Biochemist: The target is the antirestriction protein ArdA from Alphaproteobacteria.

Target sequence: MGQFSVTIYGATGSVLSDNQHRVIIAVGECGYTFEDSTQPSDFDLDIHHFDTMRDFAEHFVDEGLFGDIPERLQFYLDYDAIARDLAHDYSEAEVAGTRLIYRCA

Starting minibinder: VRRLRALLEEAERLARLLARADGERVGVAPATFVDRRGRRVTVPAIAFPRRDPPPYLLMPEVARAYADGELRPVPQ

Predicted structure:
Amino acid sequence: MGQFSVTIYGATGSVLSDNQHRVIIAVGECGYTFEDSTQPSDFDLDIHHFDTMRDFAEHFVDEGLFGDIPERLQFYLDYDAIARDLAHDYSEAEVAGTRLIYRCA
Amino acid sequence: VRRLRALLEEAERLARLLARADGERVGVAPATFVDRRGRRVTVPAIAFPRRDPPPYLLMPEVARAYADGELRPVPQ
């Protein structure tokens, strides 16, 4: 994480490219430095497009990232608790109206 | 808060990187706020002049001051 939680604000309705999102999160949220020769792909950064950590947690389960869970048990899962656990490694941000989940390297 | 000249130079470097990221014109434009004492404060921001409506992004230091309530929007 960078030293402060920083939200970069912009007008709603503007669409930024994936590379622009990557740069903004890397510099503004992760605190990465850059030079004139730096490329967006040089930043070690994990970004996902989810509105909430809860949505990201549901994705994590659906993809089998916690292993196979019997369908009858999935309705008993505490997705809010899973989201709280994922929040140890991932953070939420909003950039120019786009909600992102990210993890700094 | 860093000196204004240093913040402007950093904003110009960031605008160049964002322009390279997508081949889009990105520049620096003034953004004006009001501080806690009611004084106007003008700082550089990142601007996307070819978009409609043009968005702006606050530099990280400015965004932090805004979130902390040290800067507020100029009254209508």
């Amino acid at each position: 994480m960078g030293q402060f939680s920083v939200t970069i604000y912009g007008a709603t309705g503007s669409v930024l490219s994936d590379n622009q999102h990557r740069v903004i999160i890397a510099v503004g949220e992760c605190g990465y430095t850059f030079e004139d020769s730096t490329q967006p792909s040089d930043f070690d950064l994990d970004i996902h497009h989810f509105d909430t950590m809860r949505d990201f947690a549901e994705h994590f389960v659906d993809e089998g990232l916690f292993g196979d869970i019997p369908e009858r048990l999935q309705f008993y899962l505490d997705y809010d608790a899973i989201a709280r656990d994922l929040a140890h490694d991932y953070s939420e941000a909003e950039v120019a109206g786009t909600r992102l989940i990210y993890r700094c390297a | 808060v860093r000196r204004l000249r240093a913040l402007l130079e950093e904003a110009e470097r960031l605008a160049r990187l964002l322009a390279r990221a997508d081949g889009e014109r990105v520049g620096v434009a003034p953004a004006t706020f009001v501080d806690r004492r009611g004084r106007r404060v003008t700082v550089p921001a990142i601007a996307f002049p070819r978009r409609d409506p043009p968005p702006y992004l606050l530099m990280p230091e400015v965004a932090r001051a805004y979130a902390d309530g040290e800067l507020r929007p100029v009254p209508q």

Structural biologist: All structures and outcomes here come from computation, not from experiment.

Biochemist: The first variant combines Ala21Ser and Pro55Lys. The binder's Ala21, in helix 1, rests against the target's Asn19 and Gln20, and its loop residue Pro55 against Ala11 and Ser14. What does the pair do to affinity?

Structural biologist: It lowers predicted affinity, so the starting design remains the parent, the one we build on. No reliable binding arrangement emerges, so contacts cannot tell us which change is responsible.

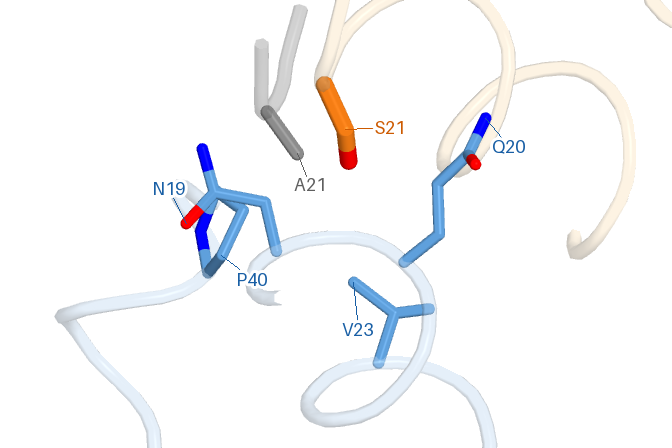
Ala21Ser is shown with the old side chain in gray, the new one in orange, and target residues Asn19, Gln20, Val23 and Pro40 in blue. Throughout, dashed lines are the polar contacts of just the one model drawn; the description keeps to bonds found in a majority of the models.

Biochemist: The binder's loop residue Arg51 hydrogen-bonds to the target's Gln20 and Val15 backbone. Does Arg51Leu make a better, worse or equivalent binder?

Structural biologist: About equivalent in the predictions, and the parent stays. Leucine only grazes the target's Ser14 and Leu16, which suggests that the arginine's hydrogen bonds add little overall.

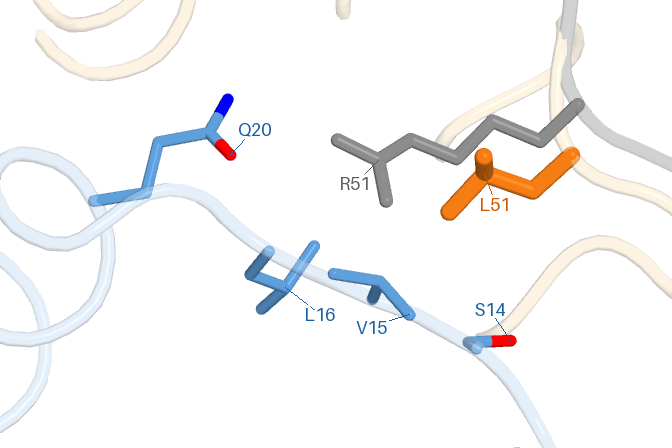
Arg51Leu is shown with target residues Ser14, Val15, Leu16 and Gln20.

Biochemist: Is Arg51His with Asp22Gly harmful or helpful to the complex? The binder's Asp22, in helix 1, lies against the target's Gln20.

Structural biologist: Helpful, by a large predicted margin, and both changes enter the parent. Gly22 hydrogen-bonds through its backbone to the target's Gln20, His51 brushes Ser14, and the binder's Leu57 gains contact with Val6. Removing the aspartate may let the backbone approach Gln20, though neither change is tested alone.

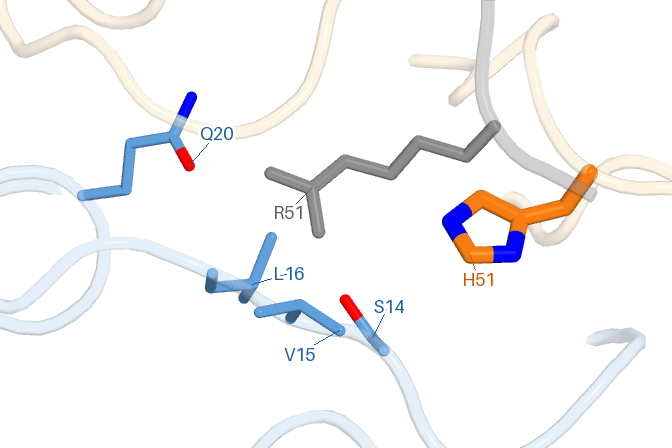
Arg51His appears beside target residues Ser14, Val15, Leu16 and Gln20.

Biochemist: Leu18, in binder helix 1, nestles against the target's Gln20, Val23 and Ile24, with a backbone hydrogen bond to Gln20. Is Leu18Phe an upgrade?

Structural biologist: No, a predicted downgrade, so leucine stays. Phenylalanine keeps the same neighbors but loses the hydrogen bond. Its bulkier ring may push the helix away from Gln20.

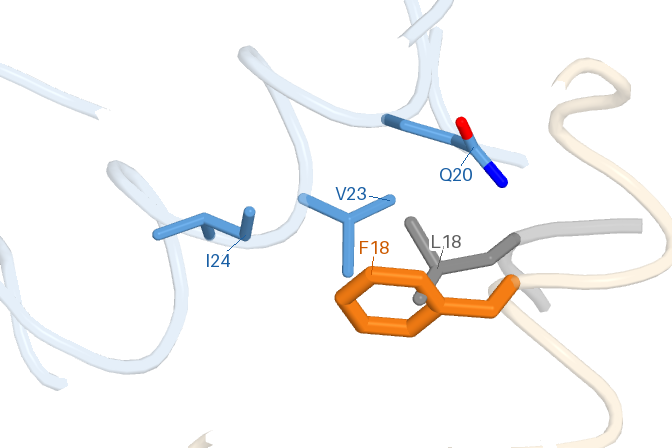
Leu18Phe is shown among target residues Gln20, Val23 and Ile24.

Biochemist: In this parent, Pro55 sits against the target's Ile8. Is Pro55Arg a good or bad idea for binding?

Structural biologist: A bad idea: predicted binding drops, and proline stays. Arginine only skims the target's Thr7, although the binder's Leu57 picks up Phe4. A flexible, charged side chain is probably a poor substitute for a compact ring that stiffens the loop and meets a nonpolar surface.

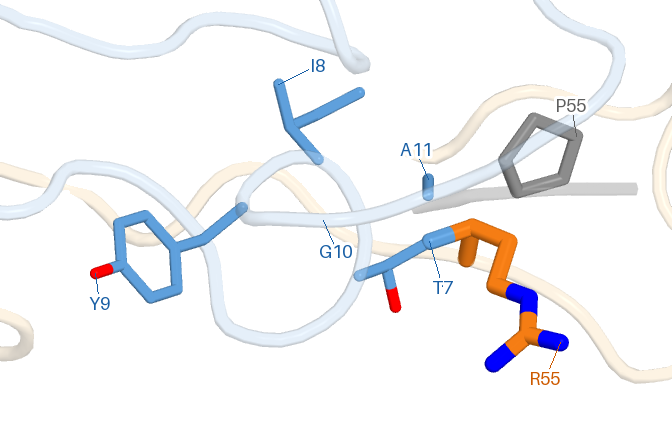
Pro55Arg appears alongside the target's stretch from Thr7 to Ala11.

Biochemist: Leu14, in binder helix 1, contacts the target's Phe34. Does Leu14Tyr weaken binding?

Structural biologist: No, it strengthens predicted binding and is carried forward. Tyrosine retains Phe34 and also reaches Val23 and Val27 on the target's helix. The larger ring seems to cover this hydrophobic patch more fully.

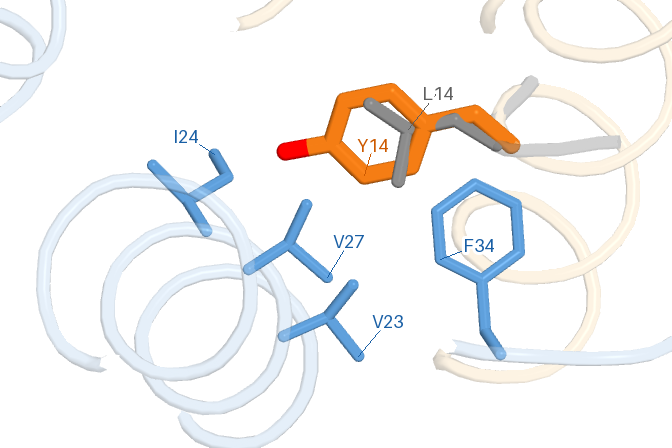
Leu14Tyr is shown with target residues Val23, Ile24, Val27 and Phe34.

Biochemist: The binder's Ala21 now fits against the target's Asn19, Gln20 and Pro40, and its backbone hydrogen-bonds to Ser17. What does Ala21Tyr do to affinity?

Structural biologist: It lowers computed affinity sharply, so alanine stays. Tyrosine adds a hydrogen bond to the target's Thr38 backbone but loses Gln20. The binder's Arg13 also leaves Phe34 and Asp36, and its Leu17 leaves Gln39. The ring probably lacks room, disturbing contacts along the helix.

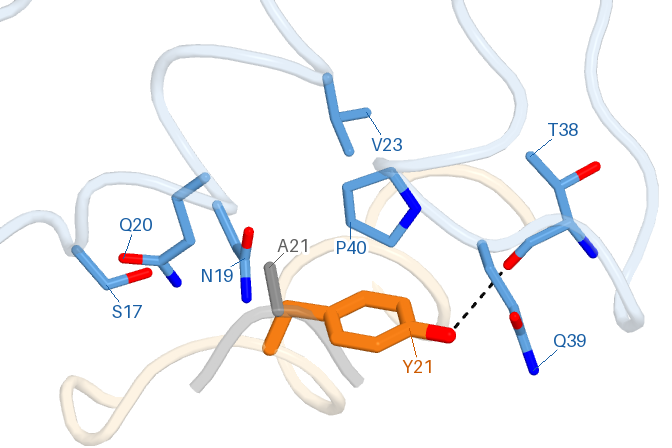
Ala21Tyr appears among target residues including Ser17, Asn19, Gln20, Thr38 and Pro40.

Biochemist: Take Leu18Val with Ala21Ser, where both original residues touch the target's Gln20 and the leucine also covers Val23 and Ile24. Better binder, worse or equivalent?

Structural biologist: A much worse binder by prediction, and neither change is kept. Both backbone hydrogen bonds survive, but Val18 loses the target's Val23 and Ile24, and Ser21 loses Pro40. The binder's Tyr14 and Leu17 shed contacts too, though its Arg20 gains a hydrogen bond to the Glu35 backbone. Thinner hydrophobic packing is the likely cause, and either change could contribute.

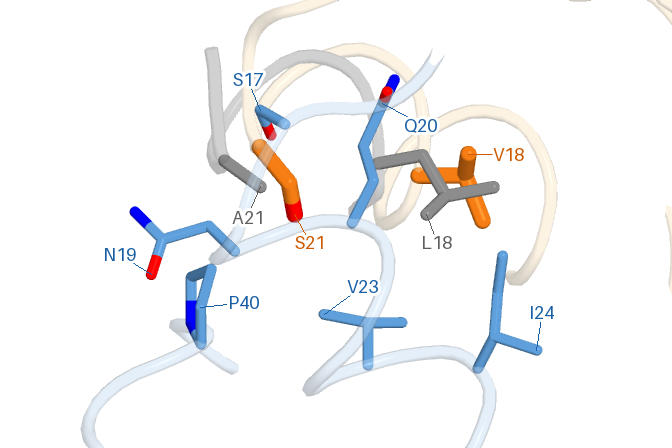
Leu18Val and Ala21Ser are shown with target residues Ser17, Asn19, Gln20, Val23, Ile24 and Pro40.

Biochemist: In binder helix 1, Glu10 touches the target's Phe34, while Leu17 meets Val23, Phe34, Thr38, Gln39, Pro40 and Phe43. Is Glu10Arg with Leu17Val harmful or helpful?

Structural biologist: Helpful in the predictions, and this becomes the parent. Arg10 hardly reaches Phe34, and Val17 keeps only Val23. Elsewhere, the binder's Arg13 gains the target's Glu35, His51 gains Leu16, and Glu24 hydrogen-bonds to Gln20 in place of Gly22, while contacts with the target's Pro40 and Val15 disappear. The contacts don't readily explain the gain. Arginine's charge may suit the target's acidic Glu35 and Asp36, but the two changes cannot be separated.

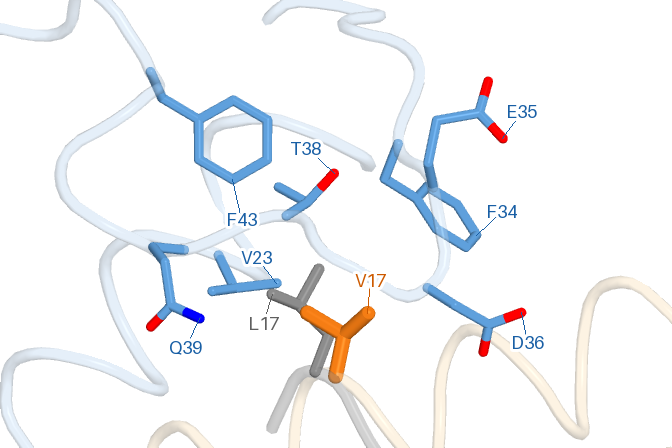
Leu17Val appears with target residues including Val23, Phe34, Thr38, Gln39 and Phe43.

Biochemist: The binder's Tyr14 covers the target's Val23, Val27 and Phe34, and its loop residue Phe48 leans on Leu16. Is Tyr14Val with Phe48Tyr an upgrade?

Structural biologist: No, a large predicted downgrade, so the parent stands. The modelled complex is too uncertain to read contacts from. Valine may uncover the hydrophobic patch, or the added hydroxyl may sit poorly near Leu16.

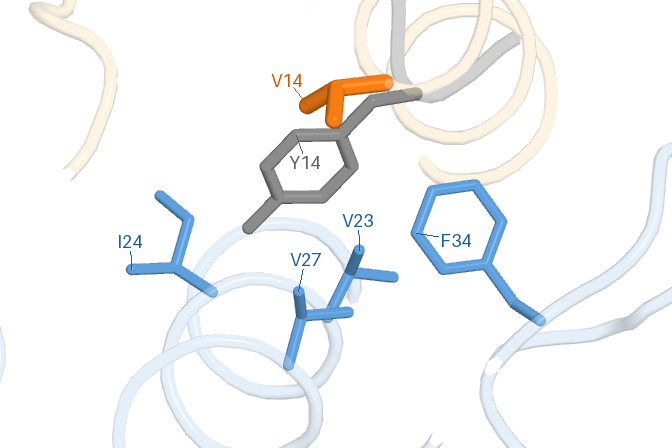
Tyr14Val is shown beside target residues Val23, Ile24, Val27 and Phe34.

Biochemist: Arg16, in binder helix 1, forms a salt bridge with the target's Asp36, and loop residue Leu57 contacts the target's Ile24. Is Arg16Lys with Leu57Asp a good or bad idea?

Structural biologist: A bad idea: predicted binding falls steeply, and both are dropped. Lysine finds no lasting partner, aspartate only grazes the target's Val6, Ile8 and Ile24, and the binder's His51 loses Leu16. Breaking the salt bridge and placing a charge beside hydrophobic residues could both be costly.

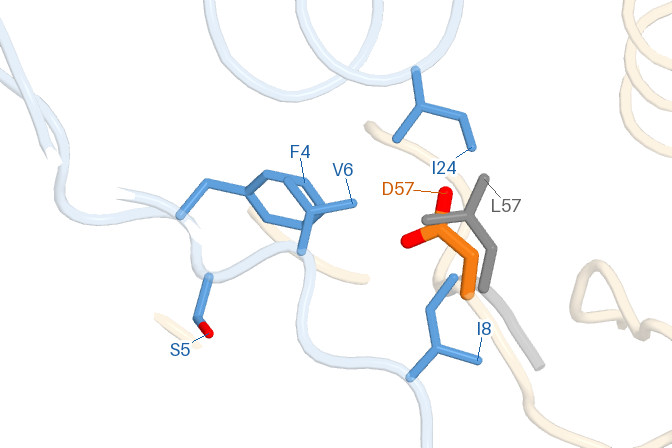
Leu57Asp appears with target residues Phe4, Ser5, Val6, Ile8 and Ile24.

Biochemist: Does Phe48His, replacing the ring that rests on the target's Leu16, weaken binding?

Structural biologist: Yes, it is predicted to, so phenylalanine stays. Histidine merely brushes the target's Ser14, and the binder shifts, its Glu24 losing the hydrogen bond to Gln20 and its His51 losing Leu16. A larger, nonpolar ring probably helps seat this region.

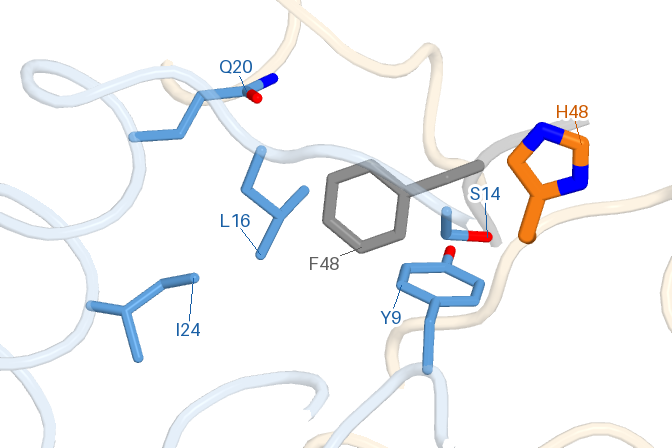
Phe48His is shown with target residues Tyr9, Ser14, Leu16, Gln20 and Ile24.

Biochemist: The binder's loop residue Leu58 has no consistent contact with the target. What does Leu58Met do to affinity?

Structural biologist: Nothing meaningful; predicted affinity holds steady, and the parent is unchanged. Methionine touches the target's Thr7 and Tyr9, and its backbone hydrogen-bonds to that of Thr7. These contacts may only just repay the cost of ordering flexible loops.

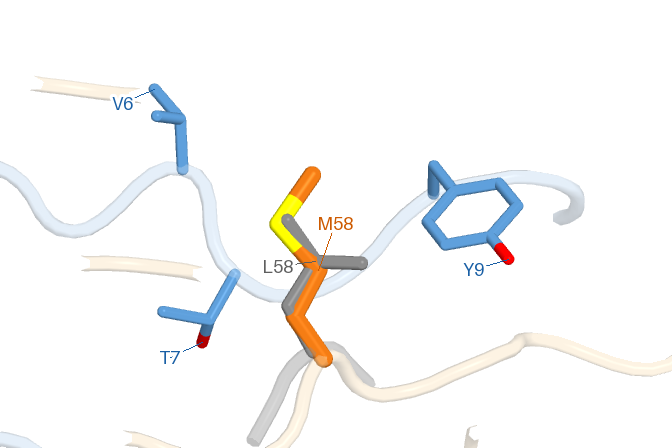
Leu58Met appears beside target residues Val6, Thr7 and Tyr9.

Biochemist: In the binder's loops, Val26 lightly touches the target's Gln20, and Tyr56 skims Thr7, Ile8 and Tyr9. Is Val26Ser with Tyr56Val better, worse or equivalent?

Structural biologist: Worse in the predictions, and neither is kept. Ser26 makes no stable contact, while Val56 forms a hydrogen bond with the target's Tyr9, backbone to backbone. The binder's Gly22 and Glu24 backbones bond to Gln20, and Glu24 meets Leu16, but its side-chain bond to Gln20 goes, as does His51's contact with Leu16. That exchange may be unfavorable, whichever change drives it.

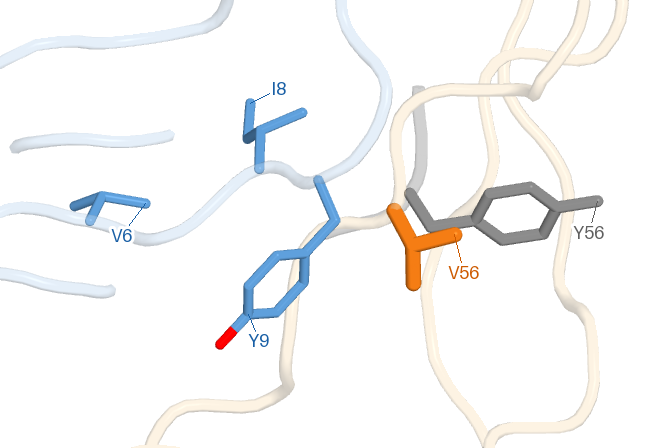
Tyr56Val is shown with target residues Val6, Ile8 and Tyr9.

Biochemist: Arg16Tyr with Val26Ile alters the binder's salt bridge to Asp36 and its light contact with Gln20. Harmful or helpful?

Structural biologist: Harmful to predicted binding, so the parent stays. Tyrosine lies against the target's Asp36, isoleucine still scarcely reaches Gln20, and the binder's His51 loses Leu16. The missing charge pair is a plausible cause, though it isn't isolated.

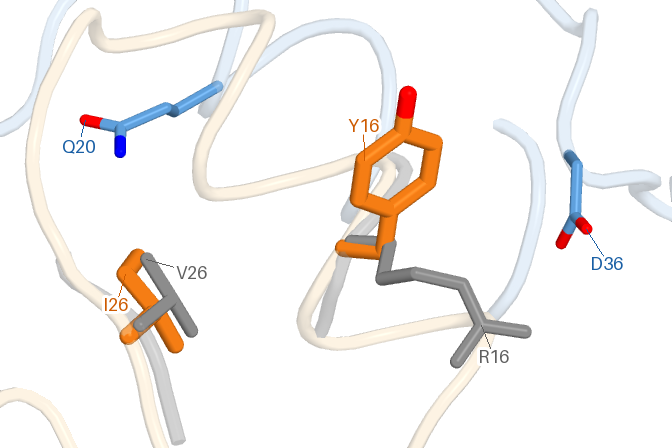
Arg16Tyr and Val26Ile appear with target residues Gln20 and Asp36.

Biochemist: The binder's loop residue Glu24 hydrogen-bonds to the target's Gln20. Is Glu24Ile an upgrade?

Structural biologist: No, a predicted downgrade, and glutamate stays. Isoleucine settles against the target's Leu16, which the binder's His51 leaves, and the backbones of Ile24 and Gly22 bond to Gln20. This resembles the rearrangement with Val26Ser and Tyr56Val, suggesting that the new contacts don't compensate for those lost.

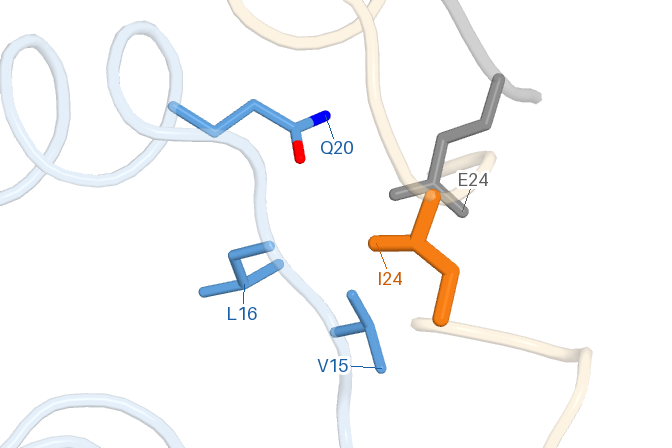
Glu24Ile is shown with the old binder overlaid on the new pose, beside target residues Val15, Leu16 and Gln20.

Biochemist: Which design comes out best overall?

Structural biologist: The one carrying Glu10Arg, Leu14Tyr, Leu17Val, Asp22Gly and Arg51His. It is predicted to bind far better than the starting design, with a confidently modelled interface.

Final sequence: VRRLRALLERAERYARVLARAGGERVGVAPATFVDRRGRRVTVPAIAFPRHDPPPYLLMPEVARAYADGELRPVPQ

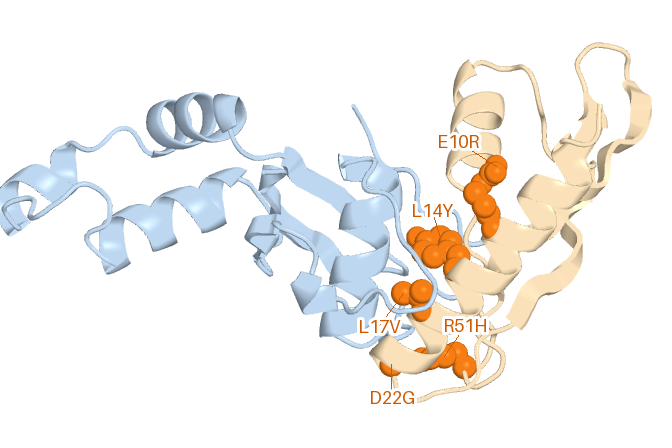
The whole final complex has the target in pale blue and the binder in pale orange, with side chains that differ from the start as orange spheres.

Biochemist: So what does this target want from a binder?

Structural biologist: The predictions favor a helix with a well-fitted hydrophobic face. That means an aromatic Tyr14 over the target's Val23, Val27 and Phe34, Leu18 against Val23 and Ile24, and a small Ala21 beside Asn19 and Gln20. Polar contacts flank it: the binder's Arg16 pairs with Asp36, its Arg20 bonds to the Asp36 and Thr38 backbones, and its Glu24 bonds to Gln20. In the binder's loops, they favor nonpolar Phe48 on Leu16, Pro55 by Ala11 and Leu57 on Ile24. Gly22 with His51, and Arg10 with Val17, are supported only as pairs.

They disfavor bulky rings at binder positions 18 and 21, isoleucine at 24, histidine at 48 and arginine at 55. Paired changes also warn, less directly, against shrinking 14 or 18, replacing Arg16 or putting an acid at 57. Extra contacts alone are a poor guide, since several variants gain hydrogen bonds and still lose predicted affinity.